A tyrosine, the only one in the target, stood out in a binding site made largely of aliphatic and acidic side chains. The target was an acyl carrier protein from Rhizobium, and the binder was an antibody Fv with a heavy chain (HC) and a light chain (LC), each numbered sequentially. Nothing was measured experimentally; all structures and binding effects were computational predictions.

Target sequence: MSDVAERVKKTIAGYLDIPTDDVSDRASFSDDLGLDSLAMMELVIAFEEEFSVEFDDRSVEATKTVADAIAAVSALCSPPE

Starting design: VH: QVQLVQSGAEVKKPGSSVKVSCKASGGSISDSSVSWVRQAPGQGLEWMGWILPKFDNTNYAQKFQGRVIITADESSNTAYMELNSLKSEDTAVYYCAKRRRPGPGPGGPGLGYAFDIWGQGTMVTVSS VL: DIVLTQTPLSLPVSLGDQASISCRSSQSLLRRGIYNYLHWYLQKPGQSPKLLIYKASNRASGVPDRFSGSGSGTDFTLKISRVEAEDLGVYFCSQSFSSDPITFGAGTKLELK

Modelled complex:
Amino acid sequence: MSDVAERVKKTIAGYLDIPTDDVSDRASFSDDLGLDSLAMMELVIAFEEEFSVEFDDRSVEATKTVADAIAAVSALCSPPE
Amino acid sequence: QVQLVQSGAEVKKPGSSVKVSCKASGGSISDSSVSWVRQAPGQGLEWMGWILPKFDNTNYAQKFQGRVIITADESSNTAYMELNSLKSEDTAVYYCAKRRRPGPGPGGPGLGYAFDIWGQGTMVTVSS
Amino acid sequence: DIVLTQTPLSLPVSLGDQASISCRSSQSLLRRGIYNYLHWYLQKPGQSPKLLIYKASNRASGVPDRFSGSGSGTDFTLKISRVEAEDLGVYFCSQSFSSDPITFGAGTKLELK
């Protein structure tokens, strides 16, 4: 529903070459979507370009599911309050 | 469109080292991993390792562990593969190859992308 | 390591023939029940490999529709409906199910009778 969530899912879907509607928030990148560590790091680069943000090493390590990616990108796009 | 241009052919003696360069143009060396793949004369393709230059992360095939060093220099947009302790069986054409980085928004390359960008190859001949 | 076995290793043809090349994997390359991490390349004499088919059945940009890929899991096939002179060369399958190591089949040489 949110602009960030939709764009994150579109970026994942583009990387996977699948319909955006097939990207579940609960999906694990490794177990459900089949990304190995190299593919996951390349996907992070795609997020960084799409959103003009930079992930740090902890954010990359913590991003295990689609929902994690949405949360990580949302935090990086929002100013601190 | 990204293009990869490699350094020229080399003739080496056994026990020496070779360093092959792979320069990107039309895009960034850093936007996806760079793999090195070799092909001995009349033989198939053999993966040697990859680097993900943005994170300075490397992985080497077990066969080459300890002999291969893969590096990248973002300022010159160039990746390098150095192979040490050369033997005659290292005579091969050496390729750099990349997966196309997904573009902004939907429609980027799919998961587990093949190498769709290849350098022209560098012949390395190891002989006495 | 994932071993890819190609058959045949040499495929003599006449121009206009249909050609069929098999790639068999030592383990399944299938994820999520529908995504096969198997790719096909053509290497023409004196050239770098060129991507033809990715994820078993998707033609890469600029690849003619006479090339088609099929198969799933462990068994994959590349077909050329009408061989042209520009199709001659060595065909390799490759897997990206694992990037450690990335592996290739031994190749199938498509050559004139």

In the starting model, HC CDR-H3 lay against that tyrosine, target Y15, while CDR-H2 covered the helical patch formed by target L38, M41 and I45. HC R99, K54 and R101 formed salt bridges with target E42, E48 and E49, respectively, and the LC reached the loops carrying target D17 and D36. Each trial mutated the working design, the best found up to that point, and was compared with it.

In trial 1, the HC P104H/P109L variant, altered in CDR-H3, was predicted to bind about as well as the starting design. HC L109 nestled against target Y15, L16 and L35 and made a backbone hydrogen bond with Y15, where the proline had only grazed the surface. HC H104 found no steady partner. The added contacts brought no net gain, and the pair was set aside.

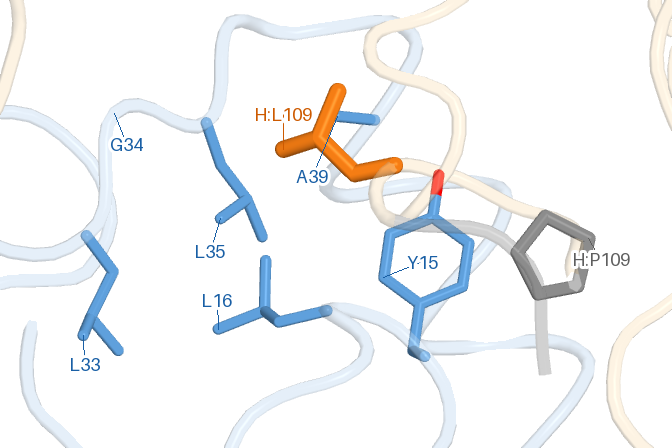
HC P109L near target Y15, L16 and L35, with the old binder laid onto the new pose, the old side chain gray, the new one orange and target residues blue. In every panel, a dashed line is a polar contact in that particular model; only those that persist from model to model count as bonds in the text.

With HC K54N and LC S99M in trial 2, the modelled complex seemed far more loosely bound. In CDR-H2, HC K54 had lain against target I45 and paired with E48; in CDR-L3, LC S99 had hydrogen-bonded to target D36. The variant could not be placed reliably. Losing the charge may have mattered, but the two effects could not be separated.

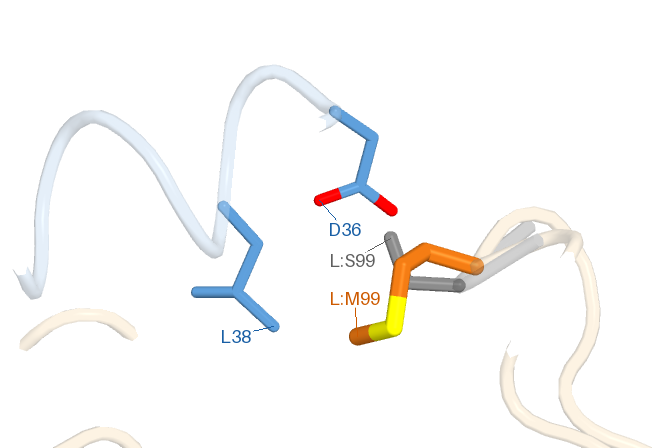
LC S99M near target D36 and L38, with the variant laid onto the earlier design's pose.

Trial 3 introduced HC S33T/R99P/R101H, and predicted binding deteriorated. HC S33 in CDR-H1 had hydrogen-bonded to target E42, and the two CDR-H3 arginines had paired with target E42 and E49. No dependable pose emerged, although removing positive charge opposite an acidic helix was a plausible cause.

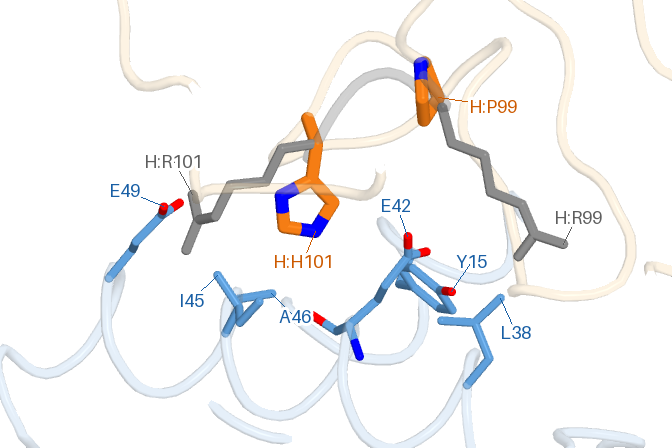
HC R99P/R101H near target E42, I45 and E49.

Predicted affinity was maintained after HC S30T/P104A/G105Y in trial 4. In CDR-H1, HC T30 skimmed target I45 just as the serine had, while HC A104 and Y105 in CDR-H3 made no lasting contact. These positions appeared peripheral, and the mutations were not kept.

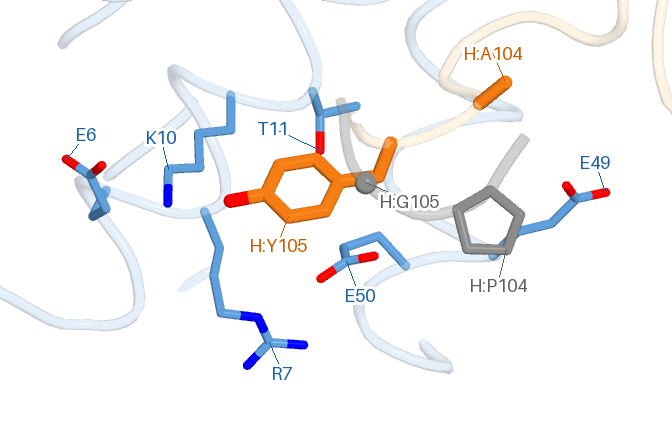
HC P104A/G105Y near target K10, E49 and E50.

The HC N57V/Y113R variant of trial 5 was predicted to bind better, and it became the working design. HC V57 in CDR-H2 kept the asparagine's contact with target M41, giving the methionine a nonpolar neighbour. In CDR-H3, HC R113 rested against target Y15 as the tyrosine had, but also hydrogen-bonded to it and reached A39. LC Y37 gained a hydrogen bond to the backbone of target L16. Either mutation could have supplied the benefit.

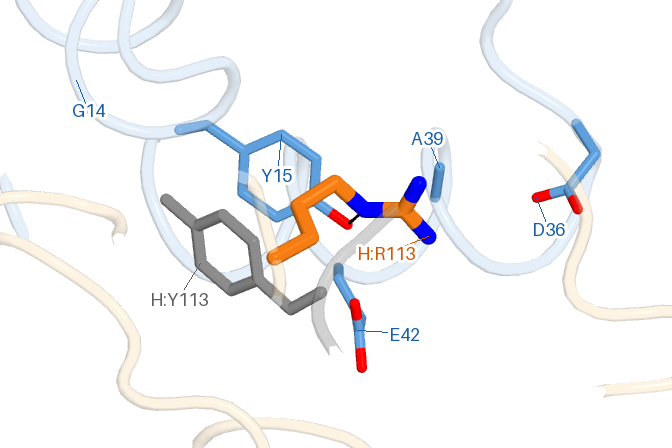
HC Y113R near target Y15, D36, A39 and E42.

With HC S33A/G112D/R113D in trial 6, the computed complex seemed much more loosely bound. HC A33 kept the backbone hydrogen bond to target E42 but lacked the hydroxyl for the side-chain one. HC G112 had bonded through its backbone to target D17, and R113 had engaged Y15, whereas neither aspartate held a contact. The pose shifted, perhaps because the acidic target repelled the new carboxylates.

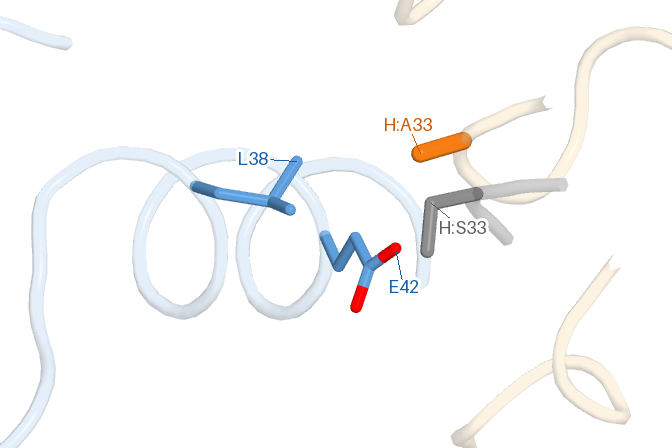
HC S33A near target L38 and E42.

Trial 7 combined HC V57Y/R99K with LC S99Y, and predicted binding declined. HC Y57 stayed on target M41 and added a hydrogen bond to S37. HC K99 touched target Y15 and paired with E42, which the arginine no longer did in the working design. However, LC Y99 kept only the contact with target L38, losing the serine's hydrogen bonds to D36, and HC R113 lost its bond to Y15. These losses may have outweighed the gains.

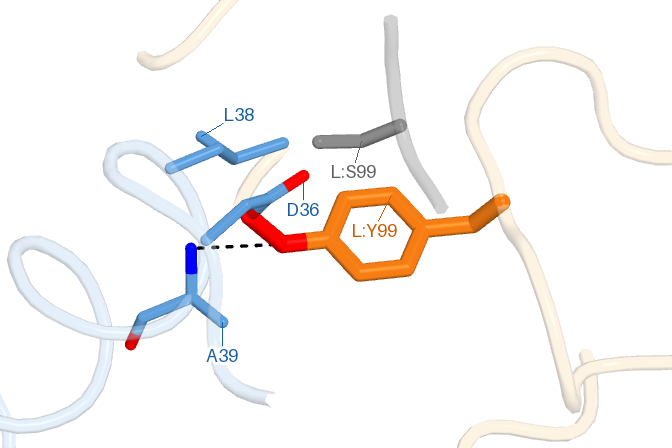
LC S99Y near target D36, L38 and A39.

Computed affinity fell sharply after HC G112S and LC R31K/S99K in trial 8. The original residues had hydrogen-bonded to target D17, the G34 backbone and D36, respectively. The variant's placement was too uncertain for its contacts to explain the result.

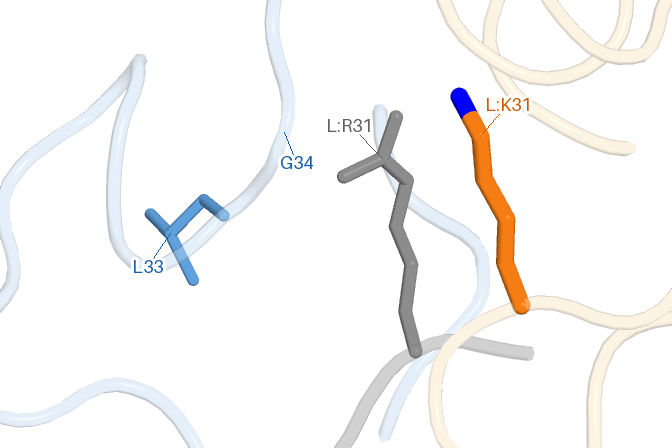
LC R31K near target L33 and G34.

In trial 9, the variant carrying HC R113M and LC S99L was expected to bind about equally well, and it was not adopted. HC M113 stayed against target Y15 without the hydrogen bond. LC L99 gave up the side-chain bond to target D36 but kept the backbone bond and touched L38 and A39, while HC R99 regained its salt bridge with E42. The serine hydroxyl was thus dispensable in this combination, possibly because the new contacts compensated.

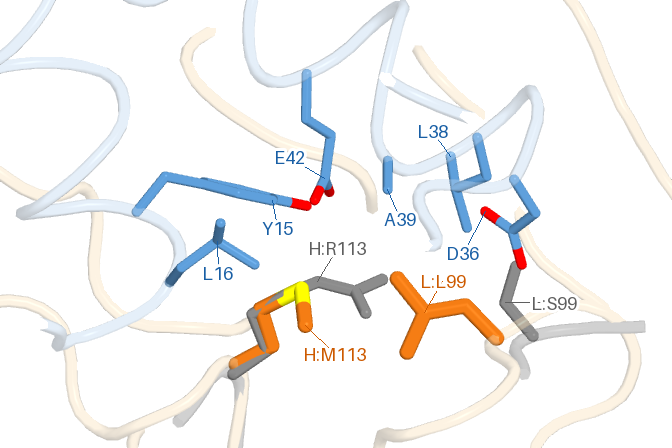
HC R113M and LC S99L near target Y15, D36, L38 and A39.

With LC Y35H/K55Q/S98G in trial 10, the modelled complex seemed more loosely bound. LC Y35 in CDR-L1 had covered target I18, P19 and D22 and hydrogen-bonded to D22; the smaller histidine touched only D17. LC Q55 in CDR-L2 lost the lysine's salt bridge and hydrogen bond with target D17, while LC position 98 remained marginal. A weaker hold on this acidic loop was a likely explanation.

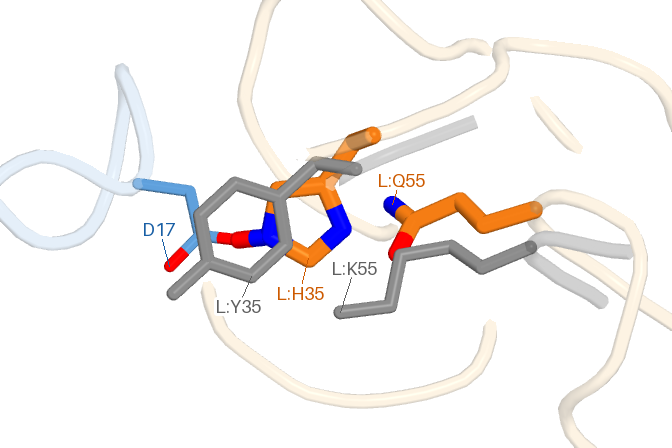
LC Y35H/K55Q near target D17, with the old binder laid onto the new pose.

Trial 11 tested HC S33T alone, and predicted binding worsened. The threonine still touched target L38 but lost both the backbone and side-chain hydrogen bonds to E42. The pose shifted, bringing HC D31 close to the like-charged target E49. Since threonine retains a hydroxyl, its extra methyl group probably fitted poorly here.

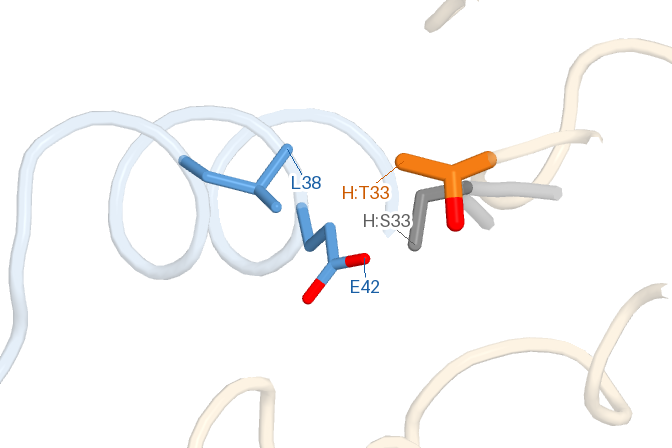
HC S33T near target L38 and E42.

Predicted affinity increased after HC K54R in trial 12, and the mutation was carried forward. The arginine preserved the lysine's contact with target I45 and salt bridge with E48, and added a hydrogen bond to the backbone of target F55. Its broad guanidinium group apparently served the carboxylate and the backbone at once.

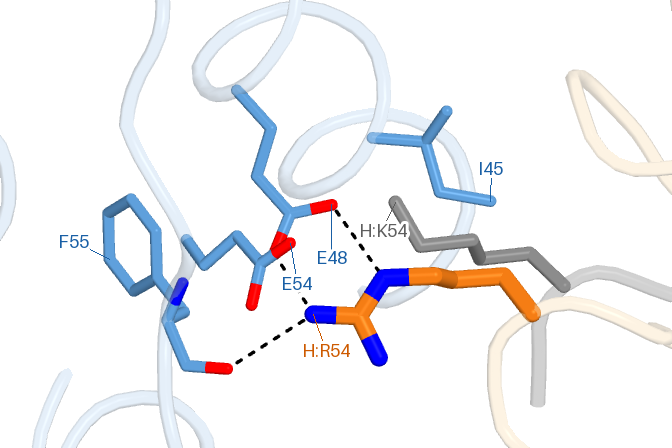
HC K54R near target I45, E48 and F55.

The HC D31R variant of trial 13 was predicted to bind about as well as the working design, which was retained. The CDR-H1 aspartate had only brushed target I45, whereas the arginine lay against E49 and formed a salt bridge with it. HC R101 lost its close packing with that glutamate, suggesting that the arginines competed for one partner.

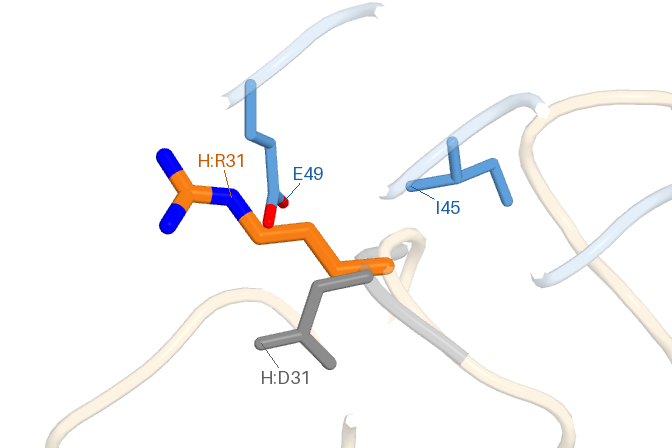
HC D31R near target I45 and E49.

With HC R99Y and LC R31D/Y54D in trial 14, the computed complex seemed more tightly bound, and all three mutations entered the working design. HC R99 had been only loosely associated with target L38 and E42; the tyrosine lay against E42 and hydrogen-bonded to it. HC F55 gained contact with target V44, and HC R101 with E42 and I45, while HC S33 let go of L38 and E42. LC D31 lost the arginine's hold on target G34, and LC D54, in the framework, lost a faint contact with D17. The tyrosine was the most plausible contributor, although it was not tested alone.

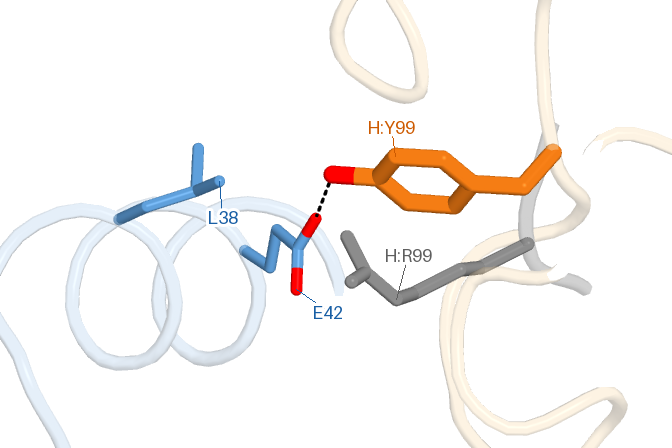
HC R99Y near target L38 and E42.

Trial 15 restored two starting residues through HC Y99R/R113Y, and predicted binding deteriorated. HC R99 paired with target E42 and hydrogen-bonded to Y15, replacing the tyrosine's contacts with E42. By then HC R113 had formed salt bridges with target D36 and E42, and Y113 kept only its contact with L38. LC hydrogen bonds to target L16 and D17 were also lost. The positive charge therefore seemed better placed at HC 113 than at HC 99.

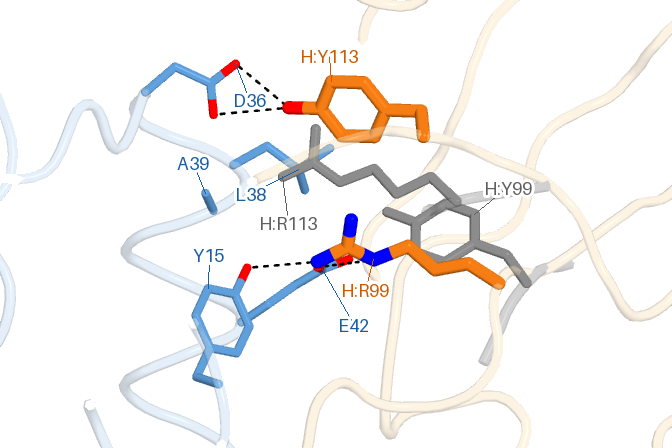
HC Y99R/R113Y near target Y15, D36, L38 and E42.

Computed affinity dropped steeply after HC R54I in trial 16. Isoleucine still touched target I45 but could form neither the salt bridge with E48 nor the hydrogen bond to the target F55 backbone. Nonpolar contact alone appeared insufficient at this position, consistent with the result for the asparagine-bearing variant in trial 2.

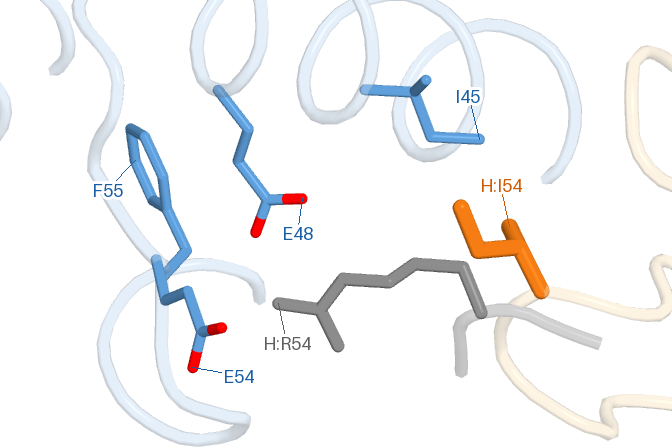
HC R54I near target I45, E48 and F55.

In trial 17, the HC F55R/G103Q variant was predicted to bind far worse. HC F55 in CDR-H2 had covered target M41, V44, I45 and V60. Of these, the arginine kept only M41, although it paired with target E48 and D57 and bonded to the target F55 backbone in place of HC R54. HC position 103 remained at the fringe. The new salt bridges probably could not repay the loss of hydrophobic burial, though the mutation was not isolated.

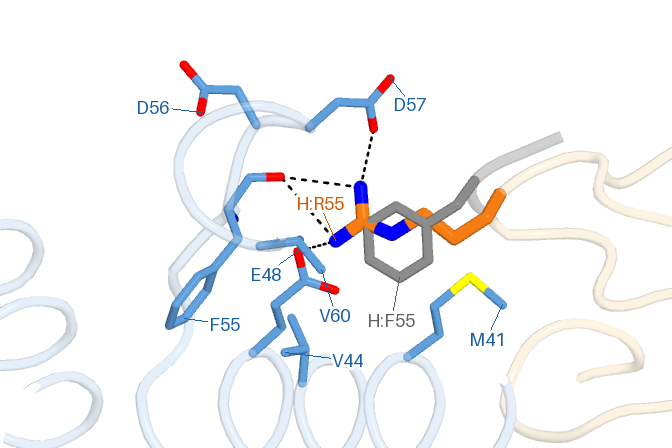
HC F55R near target M41, V44, E48, D57 and V60.

The best design overall was that of trial 14, carrying HC K54R/N57V/R99Y/Y113R and LC R31D/Y54D. It was predicted to bind far better than the starting design, and its interface was modelled with confidence.

Final design: VH: QVQLVQSGAEVKKPGSSVKVSCKASGGSISDSSVSWVRQAPGQGLEWMGWILPRFDVTNYAQKFQGRVIITADESSNTAYMELNSLKSEDTAVYYCAKYRRPGPGPGGPGLGRAFDIWGQGTMVTVSS VL: DIVLTQTPLSLPVSLGDQASISCRSSQSLLDRGIYNYLHWYLQKPGQSPKLLIDKASNRASGVPDRFSGSGSGTDFTLKISRVEAEDLGVYFCSQSFSSDPITFGAGTKLELK

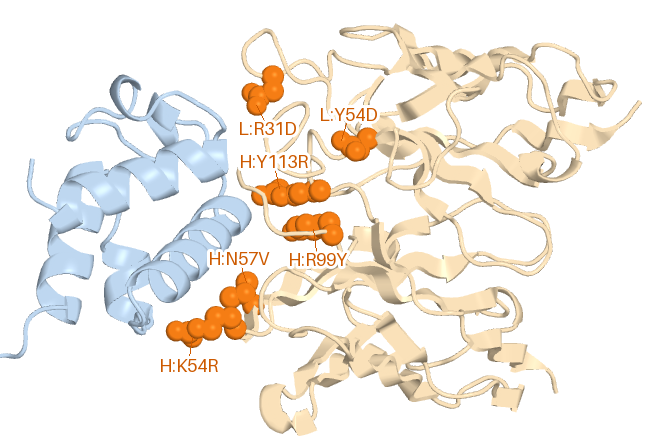
The whole final complex, with the target pale blue, the binder pale orange and side chains that differ from the start shown as orange spheres.

Overall, the predictions favored a nonpolar core bordered by well-placed partners for the target's acids. HC W50, L52, F55 and V57 covered target L38, M41, V44, I45 and V60, with an aromatic ring preferred at HC 55. The clearest preference was at HC 54, where arginine engaged target E48 and the neighbouring backbone, outperforming lysine and, by a wide margin, isoleucine. The favored CDR-H3 placed Y99 against target E42, R101 beside E49, P102 on Y15 and R113 between D36 and E42. On the LC, hydrogen-bonding residues held the target loops: R32 at L16, Y35 at D17 and S99 at D36.

The predictions disfavored threonine at HC 33 and, less certainly because the mutations came in groups, aspartates at HC 112 and 113, removal of the charge at HC 101, and replacement of LC Y35 and K55. Changes around HC 104 and 105 offered no predicted gain. Although the site was acidic, extra positive charge was not favored where it duplicated an existing salt bridge or displaced hydrophobic contact.